# Mutating a nanobody against the cytoplasmic STAS component of the ABC transporter that maintains outer membrane lipid asymmetry

Target sequence: MSESLSWMQTGDTLALSGELDQDVLLPLWEMREEAVKGITCIDLSRVSRVDTGGLALLLHLIDLAKKQGNNVTLQG

Starting nanobody, numbered sequentially along the chain: QVQLVESGGGLVQAGDSLRLSCAASGRTSSLLRVAWFRQAPGKEREFVAAINTIDGSTYYADSVRGRFTISKDNAKNTVNLRMNSLKSEDTAIYYCAAAQHNLPSVLRKVKGYYYWGQGTQVTVSS

Here is the predicted structure of the unmutated complex.
């Protein structure tokens, strides 16, 4: 049922896989600054579910990338 | 939850070979990178080797390149470290570590790994 969250940088894209929910987001939260380094796109095409905690994390990742000088677009 | 258990440590003489195994259990499908770190007495935990579980790419610390080989056994769901030409300076506790990401900026850093085993002792006598 619940899939673990994983993420991968390829070029300037951060691809997320699995579920973005409060039960599995802590590892990505702890890596958030490294995860968005140099990123201009977050790919959600492999994300199966997003809850309120997951949405908050996504908004924070976008804000962190913007503070690093990058406009981030969402795909999928 | 993921559990990592190391095995294969022991006491050997300089020049000998040793094989460490890291068995992963639990929600292991999200693990994109597995690494070995080691910690000698009085020193910080240092990177030894890593493998990308998706494409099989491997990475080594300069001090072990050419002597150690990291590999993955998909059938047993283990990651192994073959250590050849062991030296006394290889004496350490060896830790298996795993992460749900392949971020290159933290590949060689302790903070890049979320799951850790309890370690296995390797002692190389001269």
């Amino acid at each position: 049922m619940s899939e673990s969250l994983s993420w991968m940088q390829t070029g300037d894209t951060l691809a997320l896989s699995g579920e973005l929910d409060q039960d599995v987001l802590l590892p990505l939260w702890e890596m958030r600054e490294e995860a968005v380094k140099g990123i201009t796109c977050i790919d959600l095409s492999r994300v199966s579910r997003v809850d309120t905690g997951g949405l908050a994390l996504l908004l924070h990742l976008i804000d962190l990338a913007k503070k690093q000088g990058n406009n981030v677009t969402l795909q999928g | 939850q993921v559990q990592l258990v190391e095995s294969g440590g022991g006491l050997v003489q300089a020049g000998d070979s040793l094989r460490l195994s890291c068995a992963a259990s639990g929600r292991t499908s999200s693990l994109l990178r597995v690494a070995w770190f080691r910690q000698a007495p009085g020193k910080e935990r240092e990177f030894v080797a890593a493998i990308n579980t998706i494409d099989g790419s491997t990475y080594y610390a300069d001090s072990v390149r050419g002597r150690f080989t990291i590999s993955k056994d998909n059938a047993k769901n283990t990651v192994n470290l073959r250590m050849n030409s062991l030296k006394s300076e290889d004496t350490a506790i060896y830790y298996c570590a795993a992460a749900q990401h392949n971020l290159p900026s933290v590949l060689r850093k302790v903070k890049g790994y979320y799951y850790w085993g309890q370690g296995t002792q390797v002692t190389v006598s001269s």

All structures and outcomes here are computed predictions, and none comes from a laboratory measurement.

## Ser30Asn

The way I see it, Ser30Asn is a non-event for predicted binding. In the nanobody's CDR1 loop, Ser30 rests against target Ser4. Asparagine keeps that contact, and its longer amide side chain adds a hydrogen bond to the backbone of target Leu5. The extra bond brings no clear benefit, so the parent sequence stays.

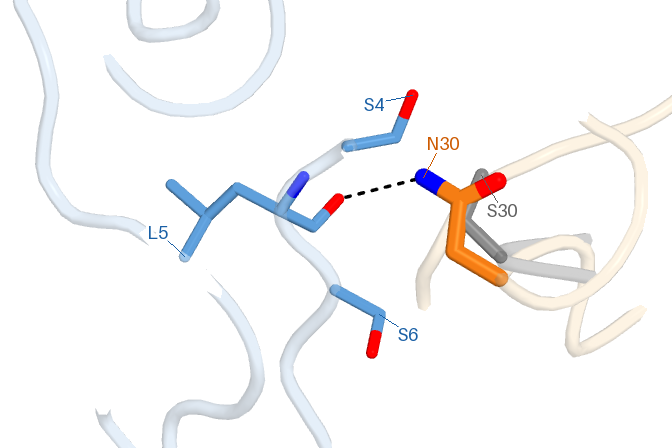
Ser30Asn beside target Ser4, Leu5 and Ser6, with the old side chain gray, the new one orange and target residues blue. Here and below, any dashes link polar atoms that lie close in one sampled model; some don't hold up in repeat predictions, and the text doesn't count them.

## Leu103Ser

The Leu103Ser mutant is predicted to underperform the parent sequence. Leu103, in CDR3, lies against target Trp7, Gln9, Glu34 and Ala35, spanning a strand and a helix. With serine, the nanobody cannot be placed reliably. A small polar side chain probably fails to fill this partly hydrophobic space, and leucine stays.

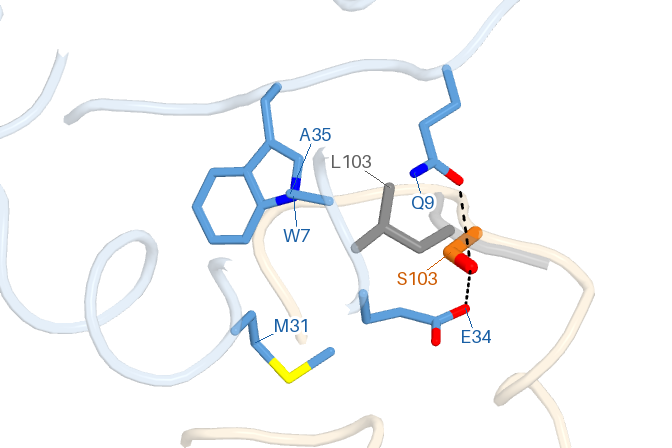
Leu103Ser with target Trp7, Gln9, Met31, Glu34 and Ala35.

## Ser30Asn/Leu32Ile

Here Ser30Asn/Leu32Ile is examined, and predicted binding is enhanced. Asn30 again bonds to the backbone of target Leu5. Nearby in CDR1, Leu32 touches target Ser6 and Met8, whereas isoleucine keeps only Ser6. Since Ser30Asn alone changes little, the gain points to isoleucine, alone or in partnership, though the contacts do not show why. This mutant becomes the parent sequence.

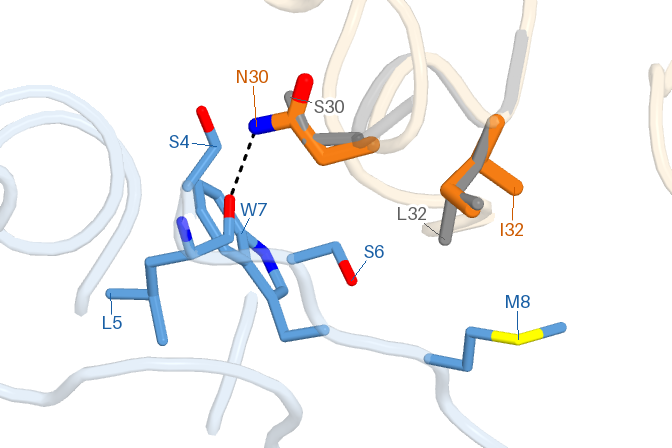
Ser30Asn/Leu32Ile along target residues Ser4 to Met8.

## Ser105Trp/Tyr114Ser

I read Ser105Trp/Tyr114Ser as a predicted loss for binding. In CDR3, Ser105 only grazes target Glu34, while tryptophan lies against both Glu34 and Lys37. Tyr114 covers target Pro27, which serine hardly reaches.

Elsewhere, nanobody Arg27, Gln100 and Val106 gain contacts with target Met1, Leu5 and Met31, respectively, and nanobody Leu103 leaves target Gln9. Aromatic rings pack well on proline, so losing the tyrosine may outweigh these additions, but neither mutation is isolated. Both are dropped.

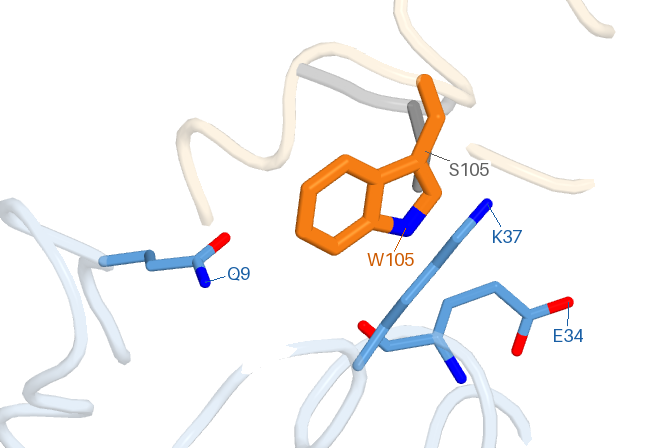
Ser105Trp with target Gln9, Glu34 and Lys37.

## Gln100Tyr/Asn102Ser

Set against the parent sequence, Gln100Tyr/Asn102Ser falls far behind in the prediction. Both CDR3 positions grip the target's strand. Gln100 touches target Ser6, Trp7 and Pro27 and forms a backbone-to-backbone hydrogen bond with Trp7. Asn102 rests on target Met8 and bonds to the backbone of Gln9.

The mutant has no dependable placement and is discarded. Tyrosine may crowd the strand, or serine may be too short to reach it.

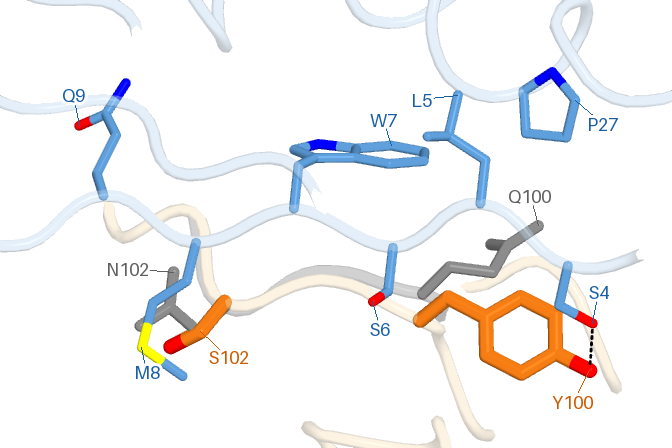
Gln100Tyr/Asn102Ser with target Ser4 to Gln9 and Pro27.

## Asn102Glu/Gly112Lys

Next comes Asn102Glu/Gly112Lys, which sharply diminishes predicted binding. No convincing complex emerges. Glutamate brings extra length and charge where Asn102 meets target Met8 and Gln9. Lysine adds bulk at CDR3 Gly112, which only brushes target Met31 but may let the loop bend. Either could be responsible, and the parent sequence stands.

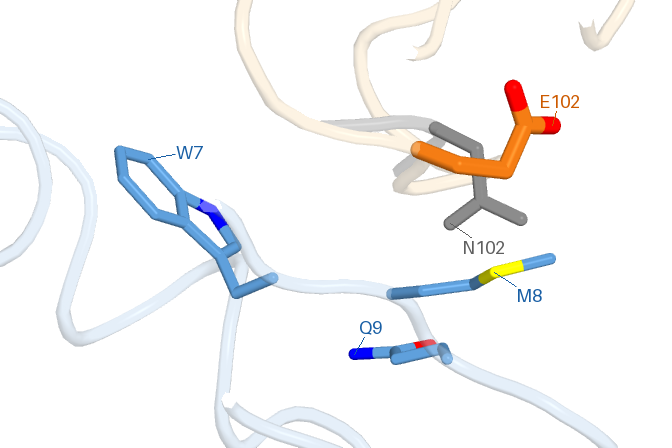
Asn102Glu beside target Trp7, Met8 and Gln9.

## Asn30Gly/Pro104Tyr

As I see it, Asn30Gly/Pro104Tyr makes little difference to predicted binding. Glycine gives up the bond to target Leu5 and only skims Ser4 and Ser6. In CDR3, Pro104 lightly touches target Gln9, and tyrosine finds no lasting partner.

Nanobody Arg27 gains a backbone hydrogen bond to target Ser4, nanobody Tyr114 reaches target Glu30, and nanobody His101 leaves target Met31. Both mutated positions seem tolerant, although opposing effects could cancel. The parent sequence is kept.

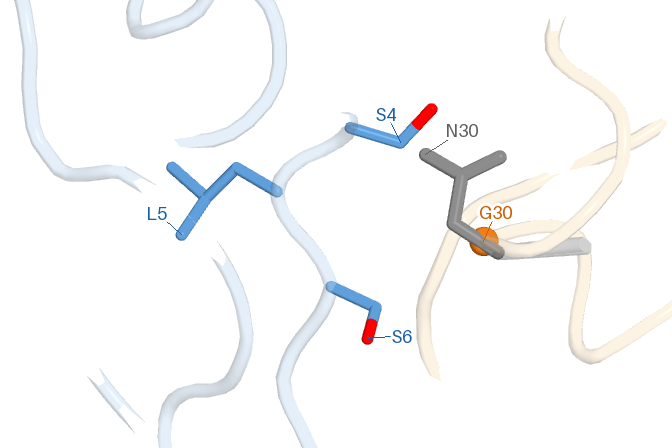
Asn30Gly beside target Ser4, Leu5 and Ser6.

## Val106Ile/Tyr114Ile

Val106Ile/Tyr114Ile is expected to underperform the parent sequence. These CDR3 residues keep their partners, target Glu34 for position 106 and Pro27 for 114, and both isoleucines also reach target Met31. However, nanobody Gln100 loses target Pro27, and nanobody Asn102 loses its bond to the target's Gln9 backbone. Extra packing on the helix may come at the expense of the fit along the strand. Neither mutation is retained.

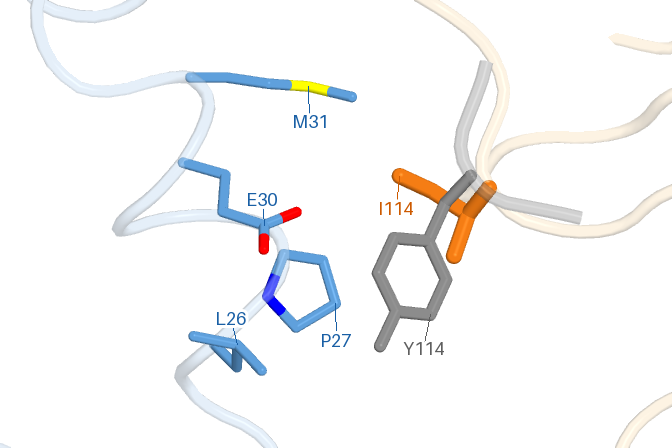
Tyr114Ile with target Leu26, Pro27, Glu30 and Met31.

## Ser105Asn

With Ser105Asn, binding to the target is predicted to improve. Where serine barely reaches target Glu34, asparagine hydrogen-bonds to that residue's backbone. The longer polar side chain plausibly secures CDR3 against the helix, even though nanobody Leu103 loses contact with target Gln9. Asn105 joins the parent sequence.

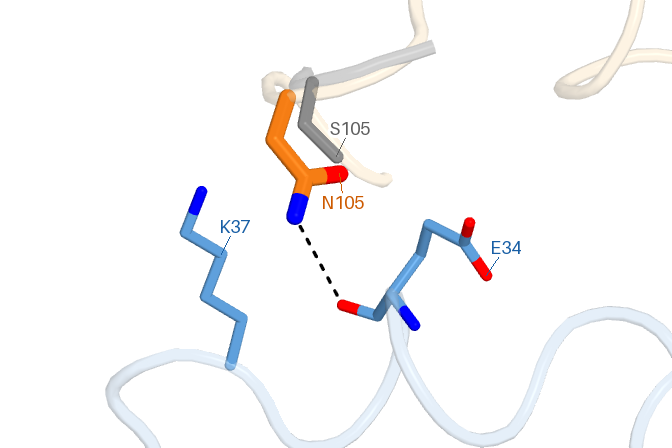
Ser105Asn beside target Glu34 and Lys37.

## Asn102Asp

By my reading, Asn102Asp is a large predicted loss for binding. Asparagine's contact with target Met8 and bond to the Gln9 backbone give way to a backbone-to-backbone bond with Trp7, while nanobody Ile32 picks up target Met8. Aspartate is similar in shape but negatively charged, and its side chain cannot donate a hydrogen bond. In this sequence, that seems to shift the loop along the strand. The parent sequence is unchanged.

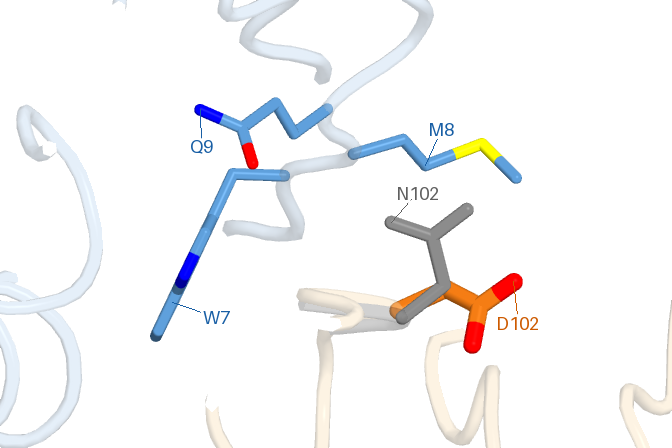
Asn102Asp with target Trp7, Met8 and Gln9.

## Asn102Glu/Leu103Asn

The Asn102Glu/Leu103Asn mutant ranks far below the parent sequence in the prediction, and its position on the target is uncertain. Glutamate replaces the side chain that meets target Met8 and Gln9, while polar asparagine replaces the leucine against target Trp7, Glu34 and Ala35. The result fits a need for hydrophobic packing at 103, though glutamate could also account for it. The pair is dropped.

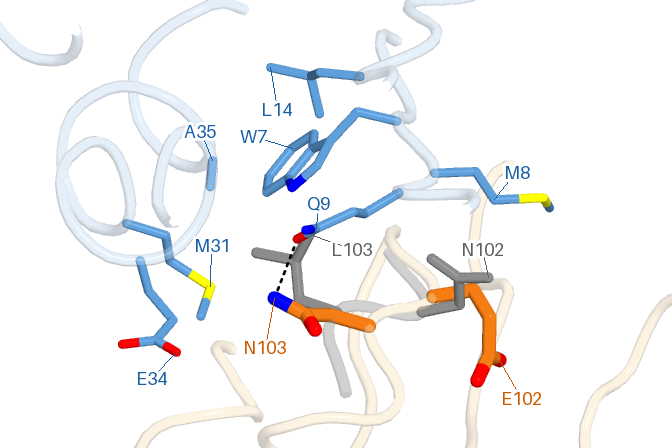
Asn102Glu/Leu103Asn with target Trp7 to Gln9, Leu14, Met31, Glu34 and Ala35.

## Asn52Asp/Asn102Asp

Here the mutant is Asn52Asp/Asn102Asp, and predicted binding is enhanced. This time Asp102 preserves the contact with target Met8 and the bond to the Gln9 backbone. Position 52, in CDR2, makes no stable target contact as either residue.

Because Asn102Asp alone fares so poorly on the same parent sequence, Asn52Asp is what changes the outcome. It may influence how the loops sit, but the contacts reveal no mechanism. Both mutations are carried forward.

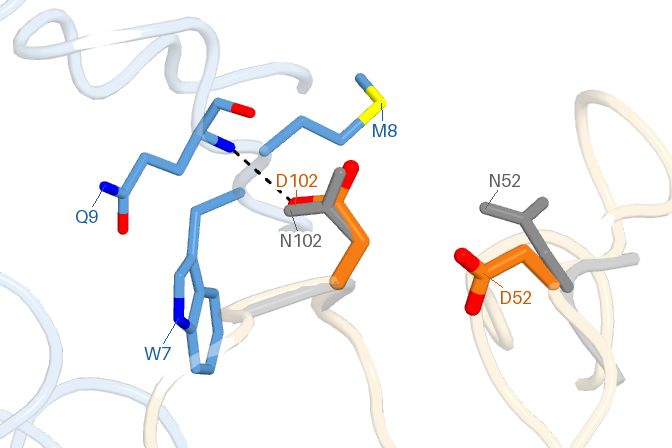
Asn52Asp/Asn102Asp, shown with target Trp7, Met8 and Gln9.

## Ile32Lys

To my eye, Ile32Lys is a major setback for predicted binding. Isoleucine sits against target Ser6, whereas lysine lies on Met8, and target Met31 trades its contact with nanobody Leu103 for one with His101. The original leucine also touches Met8, so that contact is unlikely to be the problem. More plausibly, a long, charged side chain suits this spot poorly. Ile32 stays.

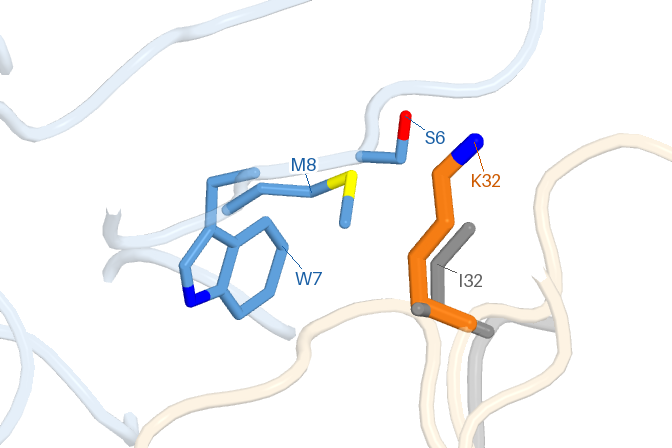
Ile32Lys beside target Ser6, Trp7 and Met8.

## Ile54Lys/Leu103Trp

Compared with the parent sequence, Ile54Lys/Leu103Trp is predicted to do far worse, and it yields no reliable binding geometry. Ile54, in CDR2, just grazes target Met8, while Leu103 now nestles among target Trp7, Met31, Glu34 and Ala35. Tryptophan may be too large for that space, although the new charge at 54 could also contribute. Neither mutation is kept.

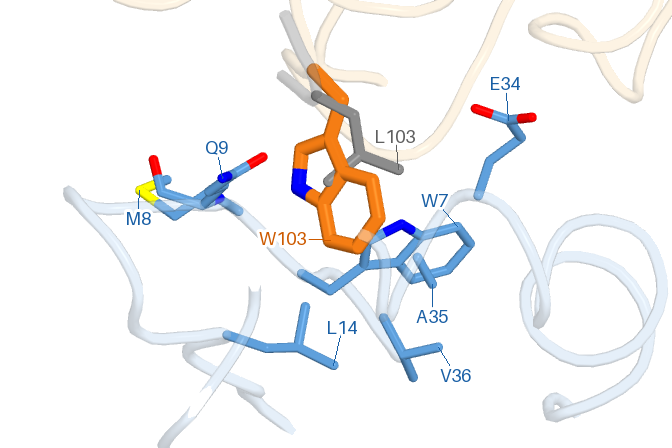
Leu103Trp with target Trp7 to Gln9, Leu14 and Glu34 to Val36.

## Ile32Ala/Asp102Glu

Now consider Ile32Ala/Asp102Glu, which greatly diminishes predicted binding and leaves the complex poorly defined. Alanine removes most of the side chain that meets target Ser6. Glutamate keeps the charge of Asp102 but adds length beside target Met8 and Gln9. Every mutant with Glu102 fares badly, suggesting a size limit, though each carries another mutation. The parent sequence remains.

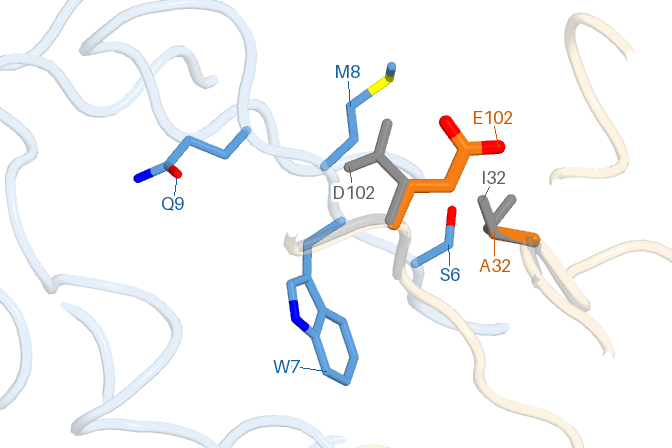
Ile32Ala/Asp102Glu along target Ser6 to Gln9.

## Gln100Asp/Gly112Thr

I take Gln100Asp/Gly112Thr to be a heavy predicted loss for binding. The nanobody again lacks a trustworthy placement. Aspartate is charged and shorter than the glutamine that spans target Ser6, Trp7 and Pro27. Branched threonine may restrict the loop where Gly112 skims target Met31. The effects cannot be separated, and both mutations are discarded.

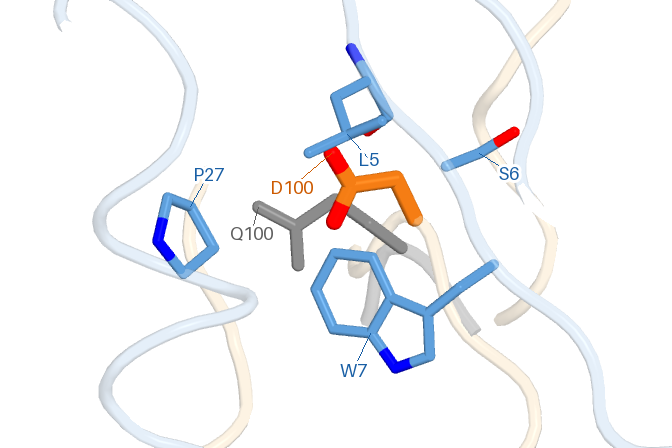
Gln100Asp with target Leu5, Ser6, Trp7 and Pro27.

## What this target wants from a binder

The best design carries Ser30Asn/Leu32Ile/Asn52Asp/Asn102Asp/Ser105Asn. It is predicted to bind far better than the starting nanobody, with moderate confidence in the modelled interface.

Final sequence: QVQLVESGGGLVQAGDSLRLSCAASGRTSNLIRVAWFRQAPGKEREFVAAIDTIDGSTYYADSVRGRFTISKDNAKNTVNLRMNSLKSEDTAIYYCAAAQHDLPNVLRKVKGYYYWGQGTQVTVSS

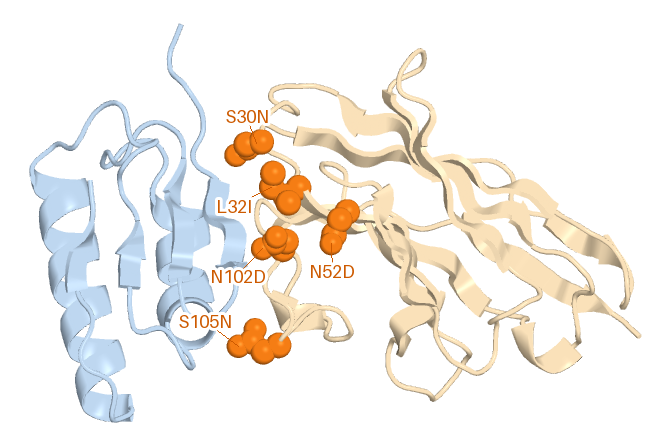
The final complex, with the target pale blue, the nanobody pale orange and side chains that differ from the start as orange spheres.

The predictions favor a CDR3 that grips both the target's strand and its helix. Along the strand, nanobody Gln100 pairs with the backbone of target Trp7, and nanobody His101 rests against the same residue. Position 102 suits a short polar side chain that reaches the target's Gln9 backbone: asparagine, or aspartate when accompanied by Asp52. Position 103 suits a medium-sized hydrophobic residue, with leucine bridging target Trp7 and the helix.

On the helix, target Glu34 accepts a backbone hydrogen bond from nanobody Asn105, packing from Val106 and a salt bridge from Lys111. The ring of nanobody Tyr114 covers target Pro27. In CDR1, isoleucine is favored at 32, beside target Ser6, while position 30 appears permissive.

The predictions argue against serine at nanobody position 103, lysine at 32, and Asp102 without Asp52. Glu102, Trp103 and replacements of Gln100, Gly112 or Tyr114 also look risky, although they appear only in double mutants. Added contacts offer no guarantee of a predicted gain, particularly when the hold on the target's strand is disturbed.